# Designing an antibody Fv against a DUF167 protein

The target is a DUF167 domain-containing protein from Pirellulaceae, and the sequence shown may be one domain of it.

Target sequence: MIEVAVHAKPGASKNVVGGTHDGRLQVRVTAPADKGKANAAIRKVLGKALSIPPSSIELISGATSRQKRFAIDADAQTADRIQNELQRLMTSG

The site centres on the target strand from E58 to S61. Around it lie strand residue A71, helical residues K35, G36, S55 and S56, and loop residues including M1, A63, T64 and D73.

Starting Fv: VH: EVQLVESGGGLVQPGGSLRLSCAASGYTSLDYSSHWVRQAPGKGLEWIGGINLYDGETIFSPKFKGRFTISADTSKNTAYLQMNSLRAEDTAVYYCARVVEYHAFQYWGQGTLVTVSS VL: DIQMTQSPSSLSASVGDRVTITCRASSSYNSNFLHWYQQKPGKAPKLLIYSVSNLQSGVPSRFSGSRSGTDFTLTISSLQPEDFATYYCQQYQIGPKQFTFGQGTKVEIK

The two are predicted to dock like this:
Amino acid sequence: MIEVAVHAKPGASKNVVGGTHDGRLQVRVTAPADKGKANAAIRKVLGKALSIPPSSIELISGATSRQKRFAIDADAQTADRIQNELQRLMTSG
Amino acid sequence: EVQLVESGGGLVQPGGSLRLSCAASGYTSLDYSSHWVRQAPGKGLEWIGGINLYDGETIFSPKFKGRFTISADTSKNTAYLQMNSLRAEDTAVYYCARVVEYHAFQYWGQGTLVTVSS
Amino acid sequence: DIQMTQSPSSLSASVGDRVTITCRASSSYNSNFLHWYQQKPGKAPKLLIYSVSNLQSGVPSRFSGSRSGTDFTLTISSLQPEDFATYYCQQYQIGPKQFTFGQGTKVEIK
């Protein structure tokens, strides 16, 4: 199980995962700041960026905050790949 | 300080229906999910289901799906458990509880007793 | 579905004893959403430890949690009079979105 700290930017012009804000992976989504809509969009965008199903990603804190934390359900074989992808995404900027 | 108060428990006949309420005070964030957990006399804790307050999504233990429903009125900071087709084995103390983070039940009410008996 | 089996179902102990309670998952379990609760008679459960080993605010440091594979352990290093209660583990699994409690362990005065 992997945890990722996210800085969310709802209402953006496009969906983008990458860069860092205050030590958090930056995630922009076009979905509005309406809490459930942005959270669902973030799971989809992260799933696409990490090549994992959105159902393996769950919000664990910050449902109504821009500072969010997600858990990713991953076996040992995929955990190293996901950690490497997250590191690359955080340095893309 | 978050406080949860259950109400609506009581004596009901088999086949009857009952609606429980869980009113929250002291904190009004929609970050929480609201859950129902029951405990039959002398028995352990049993999760029934829950509702995410920020989007209204519900989840249920397969055991209770179809007989029980969960709803919330966030303007009143209140969650509800509607119980239908009640049986003697549904006799229990019913707790409401809130998940804040990590899918742990951080806040609990004191419980309301439901007795299903002829 | 993941089932959680607690052992022992009950135990008798004296003040000052070290107490260990185990919660075992029924199959491979790769989640850290495993939590411990204390319940005294006539009272609601109280969260003690969340996510395996994190002490909830206000909980004494004599309580600790650990994991080895699918075995999760609650330890009370030196049992106090107020610790005589029933203890429950609870898991959550991503995917199924299911919450499951162990059967409970009653800790009684010897």

Binder residues are marked heavy-chain or light-chain and numbered sequentially along each chain, not by an antibody scheme. The structures, and every verdict on whether an edit strengthens, weakens or maintains binding, are computed rather than measured. Each trial is compared with the parent sequence, the best design up to that point.

## 1. Heavy-chain Y102L

Heavy-chain Y102, in CDR-H3, rests against target I60, and their backbones share a hydrogen bond. Leucine is far inferior by the score, so tyrosine stays. The variant has no reliably predicted placement, which suggests that the ring matters even though the hydrogen bond involves only backbone atoms.

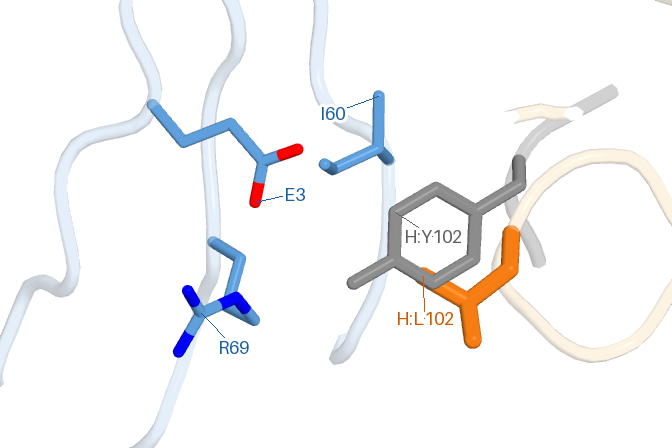
Heavy-chain Y102L, with the old side chain in gray, the new one in orange and target E3, I60 and R69 in blue. In every panel, a dashed line is a polar contact in that particular model; the text follows the consensus of the predictions, so the two can differ.

## 2. Heavy-chain Y54D

In CDR-H2, heavy-chain Y54 lies against target G36 and A63. By the score, aspartate is inferior and is dropped. No dependable binding arrangement emerges. A short, charged side chain is probably a poor cover for small residues that offer it no countercharge.

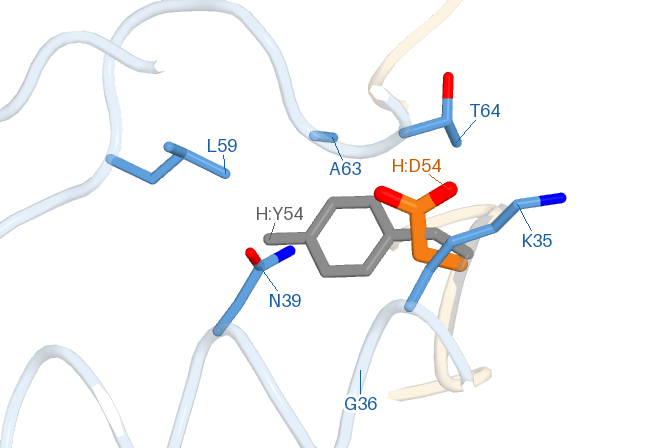
Heavy-chain Y54D, laid onto the parent's pose, with target K35, G36, A63 and T64.

## 3. Light-chain F33L

Light-chain F33, in CDR-L1, touches a nonpolar patch of target M1, I60 and A71. Leucine is superior by the score and enters the parent sequence.

It keeps M1 and I60 but gives up A71, and light-chain N32 leaves M1. Heavy-chain E101 gains a hydrogen bond to target S61, while light-chain K97 meets target E58 and nears the like-charged target R43. The smaller side chain may let the neighbouring loops settle more comfortably.

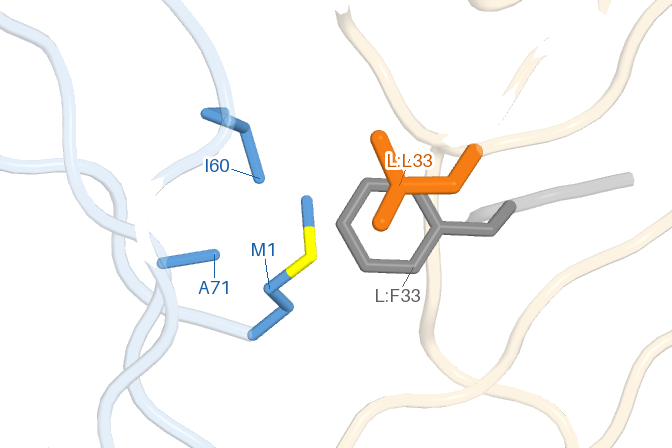
Light-chain F33L with target M1, I60 and A71.

## 4. Heavy-chain Y102H + light-chain S31R

Heavy-chain Y102 now contacts target I60 and S61, while light-chain S31, in CDR-L1, only grazes target M1. The pair is inferior by the score, and neither edit is kept.

Arginine settles against M1, and histidine retains the backbone bond to I60 without tyrosine's packing. Hydrogen bonds to target S61, E58 and M1 disappear elsewhere. These losses may outweigh the new contact, but the two edits' effects cannot be separated.

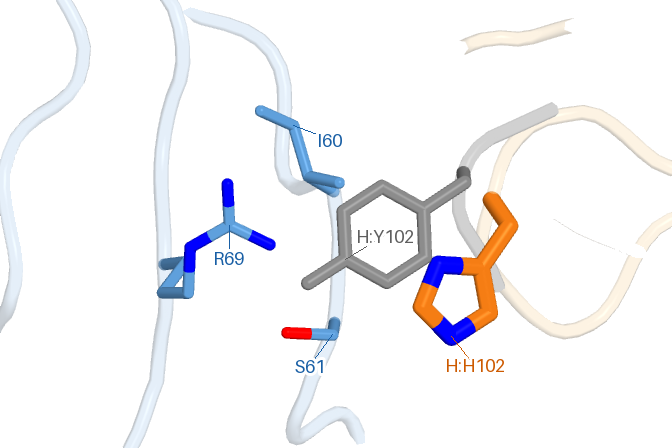
Heavy-chain Y102H with target I60, S61 and R69.

## 5. Heavy-chain E101S

Heavy-chain E101, in CDR-H3, lies against target S61 and hydrogen-bonds to it and to the G62 backbone. Serine proves superior by the score and is carried forward.

It still touches S61 but makes neither bond. Heavy-chain D31 recovers the hydrogen bonds to target A63 and T64 seen in the starting design, while heavy-chain H103 loses its bond to target E58. A small neutral residue plausibly avoids the cost of pulling a carboxylate away from water.

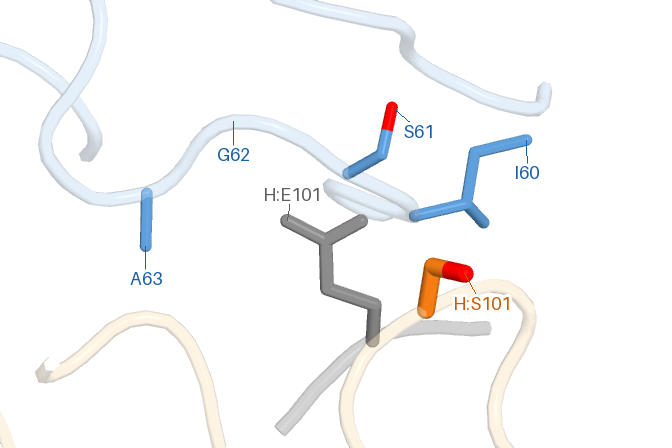
Heavy-chain E101S with target I60, S61, G62 and A63.

## 6. Heavy-chain Y102I

In this parent sequence, heavy-chain Y102 holds target I60 and also touches and hydrogen-bonds to target E3. Isoleucine is far inferior by the score and is discarded. As with leucine, the complex cannot be modelled with confidence, so hydrophobicity alone seems unable to replace tyrosine.

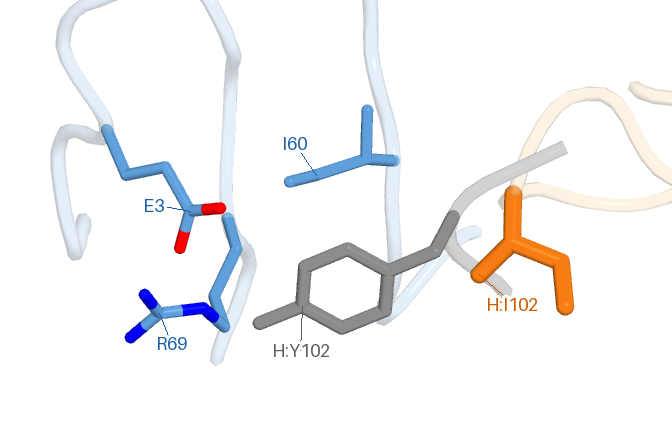
Heavy-chain Y102I with target E3, I60 and R69.

## 7. Light-chain L33M

Light-chain L33 sits against target M1 and I60. By the score, methionine is far inferior, and leucine remains.

Methionine reaches the same residues. Heavy-chain H103 trades its packing on target E58 and its bond to the L59 backbone for a hydrogen bond to E58, and light-chain N30 loses packing against target A74. Leucine's branched shape may seat the loops better, but the direct contacts do not explain so large a drop.

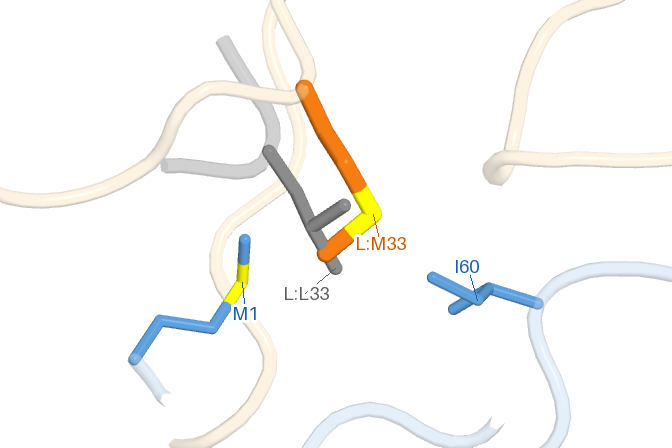
Light-chain L33M with target M1 and I60.

## 8. Heavy-chain Y54F

Heavy-chain Y54 now spans target K35, G36, A63 and T64 and hydrogen-bonds to the A33 backbone. Removing its hydroxyl gives a design that is inferior by the score, so tyrosine is retained.

Phenylalanine keeps only K35 and A63, and heavy-chain D31 loses its bonds to target A63 and T64. The hydroxyl probably helps position the ring across this patch.

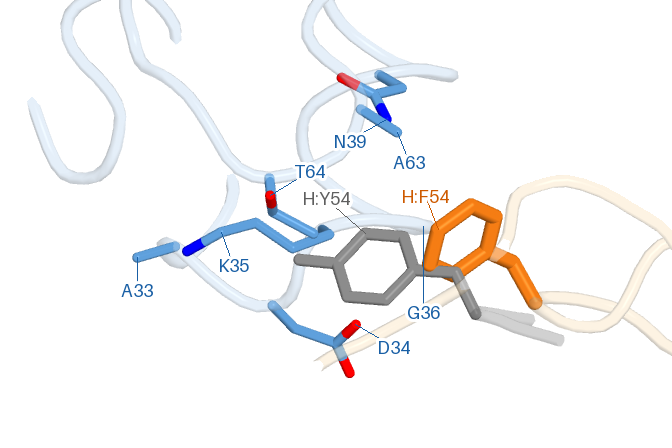
Heavy-chain Y54F with target A33, K35, G36, A63 and T64.

## 9. Light-chain I94P

Light-chain I94, in CDR-L3, nestles among target S56, E58, A71 and D73. The proline variant is far inferior by the score and is set aside. It has no trustworthy predicted pose. Proline may both remove useful packing and force the loop's backbone into another shape.

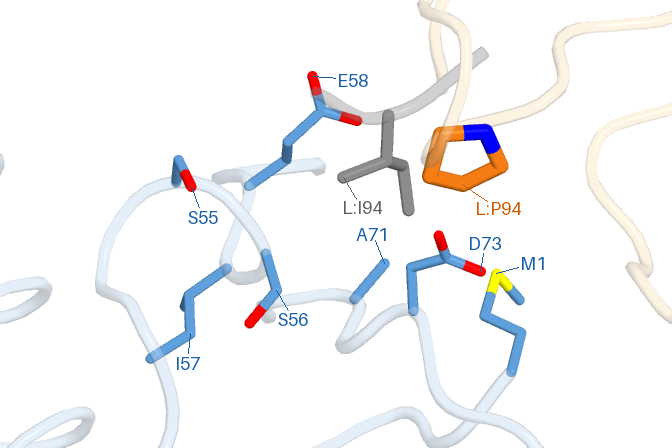
Light-chain I94P with target S56, E58, A71 and D73.

## 10. Heavy-chain S101D

Heavy-chain S101 touches target S61. Aspartate here is inferior by the score, leaving the parent sequence unchanged. The S61 contact persists, but heavy-chain D31 loses its bonds to target A63 and T64. Since serine outranks both acidic residues, charge is a likelier problem than length alone.

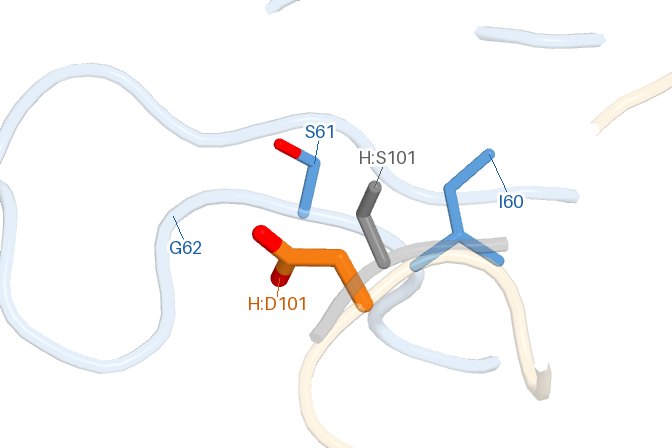
Heavy-chain S101D with target I60, S61 and G62.

## 11. Heavy-chain D31N + Y102S

Heavy-chain D31, in CDR-H1, hydrogen-bonds to target A63 and T64, and heavy-chain Y102 engages target E3 and I60. Together the edits are far inferior by the score, and both are dropped. The prediction gives no reliable complex. Earlier trials make the lost tyrosine a likely cause, though D31N is not tested alone.

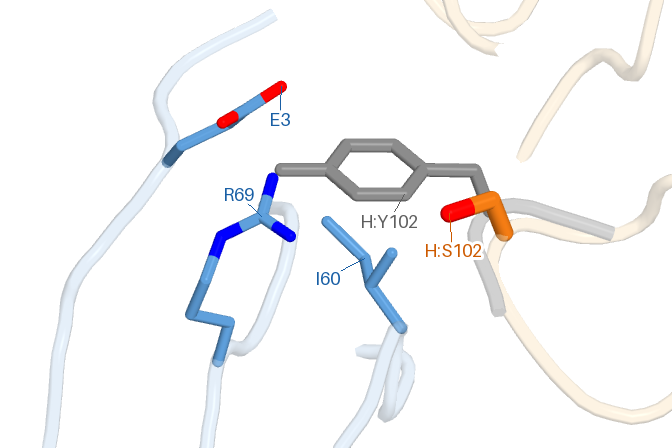
Heavy-chain Y102S with target E3, I60 and R69.

## 12. Light-chain G95R + K97R

In CDR-L3, light-chain G95 and K97 make only glancing contact with target S55 and E58, respectively. The double edit is superior by the score, and both arginines join the parent sequence.

R95 lies along target S55 and S56 and forms a salt bridge with D73, whereas R97 still just brushes E58. Heavy-chain Y32 gains contact with target L59 and A63 as heavy-chain D31 loses its hydrogen bonds. The salt bridge is a plausible source of the gain, but neither edit is isolated.

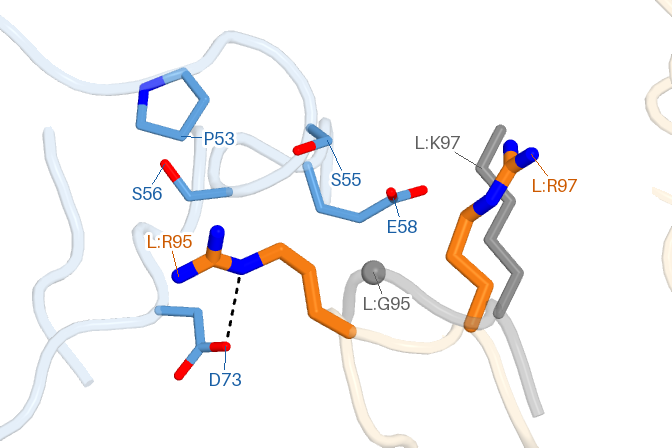
Light-chain G95R + K97R with target S55, S56, E58 and D73.

## 13. Heavy-chain Y102T + light-chain Y92R

Heavy-chain Y102 pairs with target I60, while light-chain Y92, in CDR-L3, touches and hydrogen-bonds to target E58. By the score this combination is far inferior, and it is not kept.

No convincing placement is found, although arginine could in principle pair with E58. Losing heavy-chain Y102 may be enough to explain this, so the effect of light-chain Y92R remains unknown.

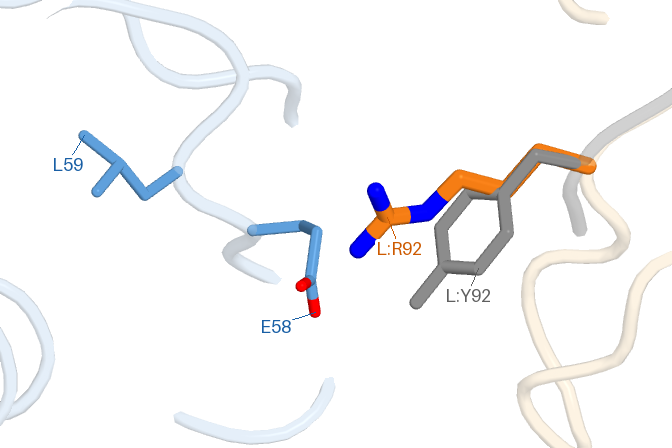
Light-chain Y92R, laid onto the parent's pose, with target E58 and L59.

## 14. Light-chain S51N

Light-chain S51, in CDR-L2, has no consistent contact with the target. Asparagine is inferior by the score, so serine stays. The new side chain only skims target E3, and the contacts offer no clear explanation.

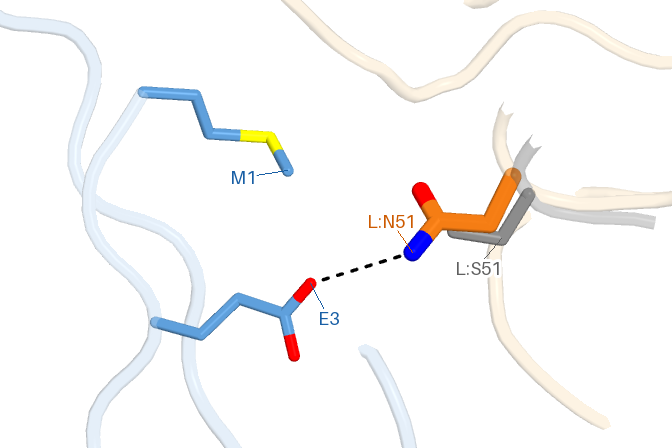
Light-chain S51N with target M1 and E3.

## 15. Heavy-chain Y32D

Heavy-chain Y32, in CDR-H1, covers target L59 and A63. The edit is inferior by the score and is not adopted.

Aspartate makes no lasting contact, and light-chain I94 leaves target S56, although heavy-chain D31 regains bonds to target T64. The nonpolar L59 and A63 side chains probably suit a ring better than a carboxylate.

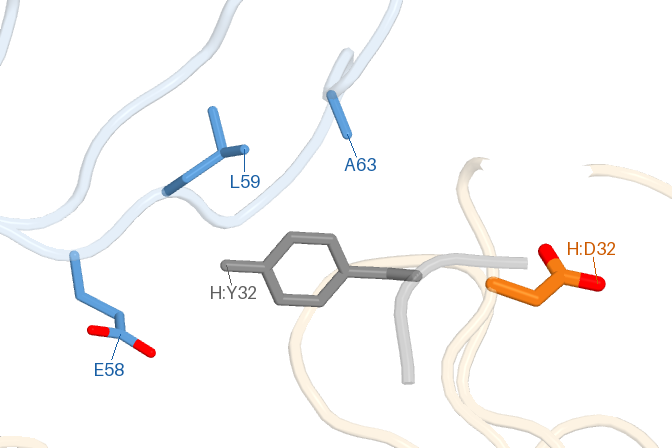
Heavy-chain Y32D with target E58, L59 and A63.

## 16. Heavy-chain H103T + light-chain N30D

Heavy-chain H103, in CDR-H3, leans on target E58 and hydrogen-bonds to the L59 backbone. Light-chain N30, in CDR-L1, bonds to the backbones of target M1 and A74. The result is far inferior by the score, and the parent sequence stands.

Threonine merely grazes target I60, and aspartate keeps only the M1 bond. Heavy-chain Y32 also loses target L59 and A63. Each edit removes a side-chain nitrogen able to donate a hydrogen bond to the target backbone, so either or both may be responsible.

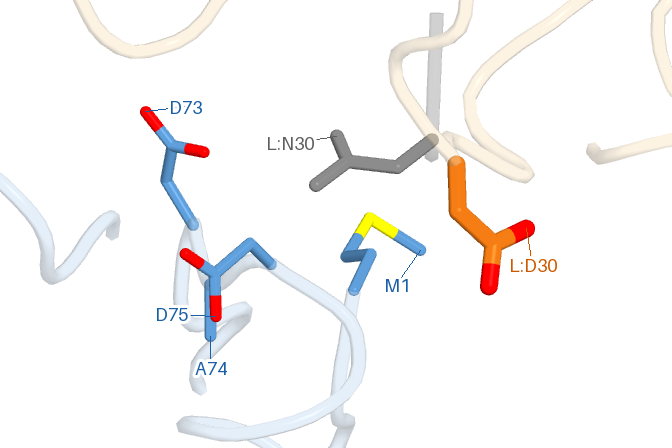
Light-chain N30D with target M1, D73, A74 and D75.

## The final design

The best design comes from trial 12 and carries heavy-chain E101S and light-chain F33L + G95R + K97R. It is far superior to the start by the score, and its interface is predicted with confidence.

Final Fv: VH: EVQLVESGGGLVQPGGSLRLSCAASGYTSLDYSSHWVRQAPGKGLEWIGGINLYDGETIFSPKFKGRFTISADTSKNTAYLQMNSLRAEDTAVYYCARVVSYHAFQYWGQGTLVTVSS VL: DIQMTQSPSSLSASVGDRVTITCRASSSYNSNLLHWYQQKPGKAPKLLIYSVSNLQSGVPSRFSGSRSGTDFTLTISSLQPEDFATYYCQQYQIRPRQFTFGQGTKVEIK

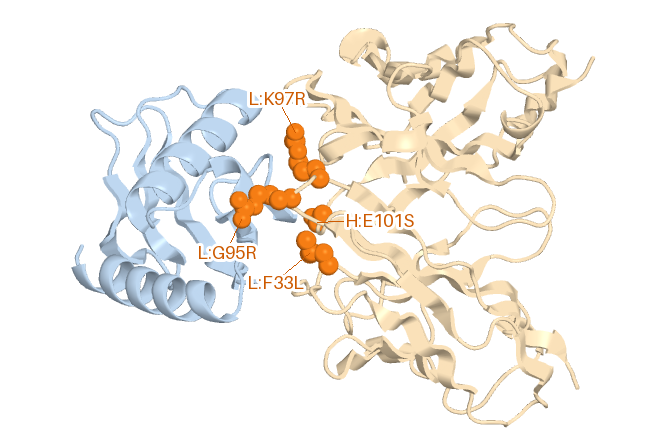
The whole final complex, with the target in pale blue, the binder in pale orange and side chains that differ from the start as orange spheres.

## What this target wants from a binder

The predictions favor a CDR-H3 that hydrogen-bonds to the backbone of target L59 and I60. Tyrosine at heavy-chain 102 is the clearest preference, with a small neutral serine before it. Heavy-chain H103 and light-chain Y92 engage target E58, and light-chain N30 holds the M1 and A74 backbones, though these three are edited only in combinations.

On one flank, the predictions favor tyrosines at heavy-chain 32 and 54 around target A63, including the hydroxyl at 54. On the other, they favor branched nonpolar side chains: light-chain L33 against target M1 and I60, and light-chain I94 beside target A71. Arginines at light-chain 95 and 97 are favored as a pair, with R95 reaching target D73.

The edits to avoid, by these predictions, are acidic residues at heavy-chain 32, 54 and 101, aliphatic replacements for heavy-chain Y102, and, in the light chain, methionine at 33, asparagine at 51 and proline at 94.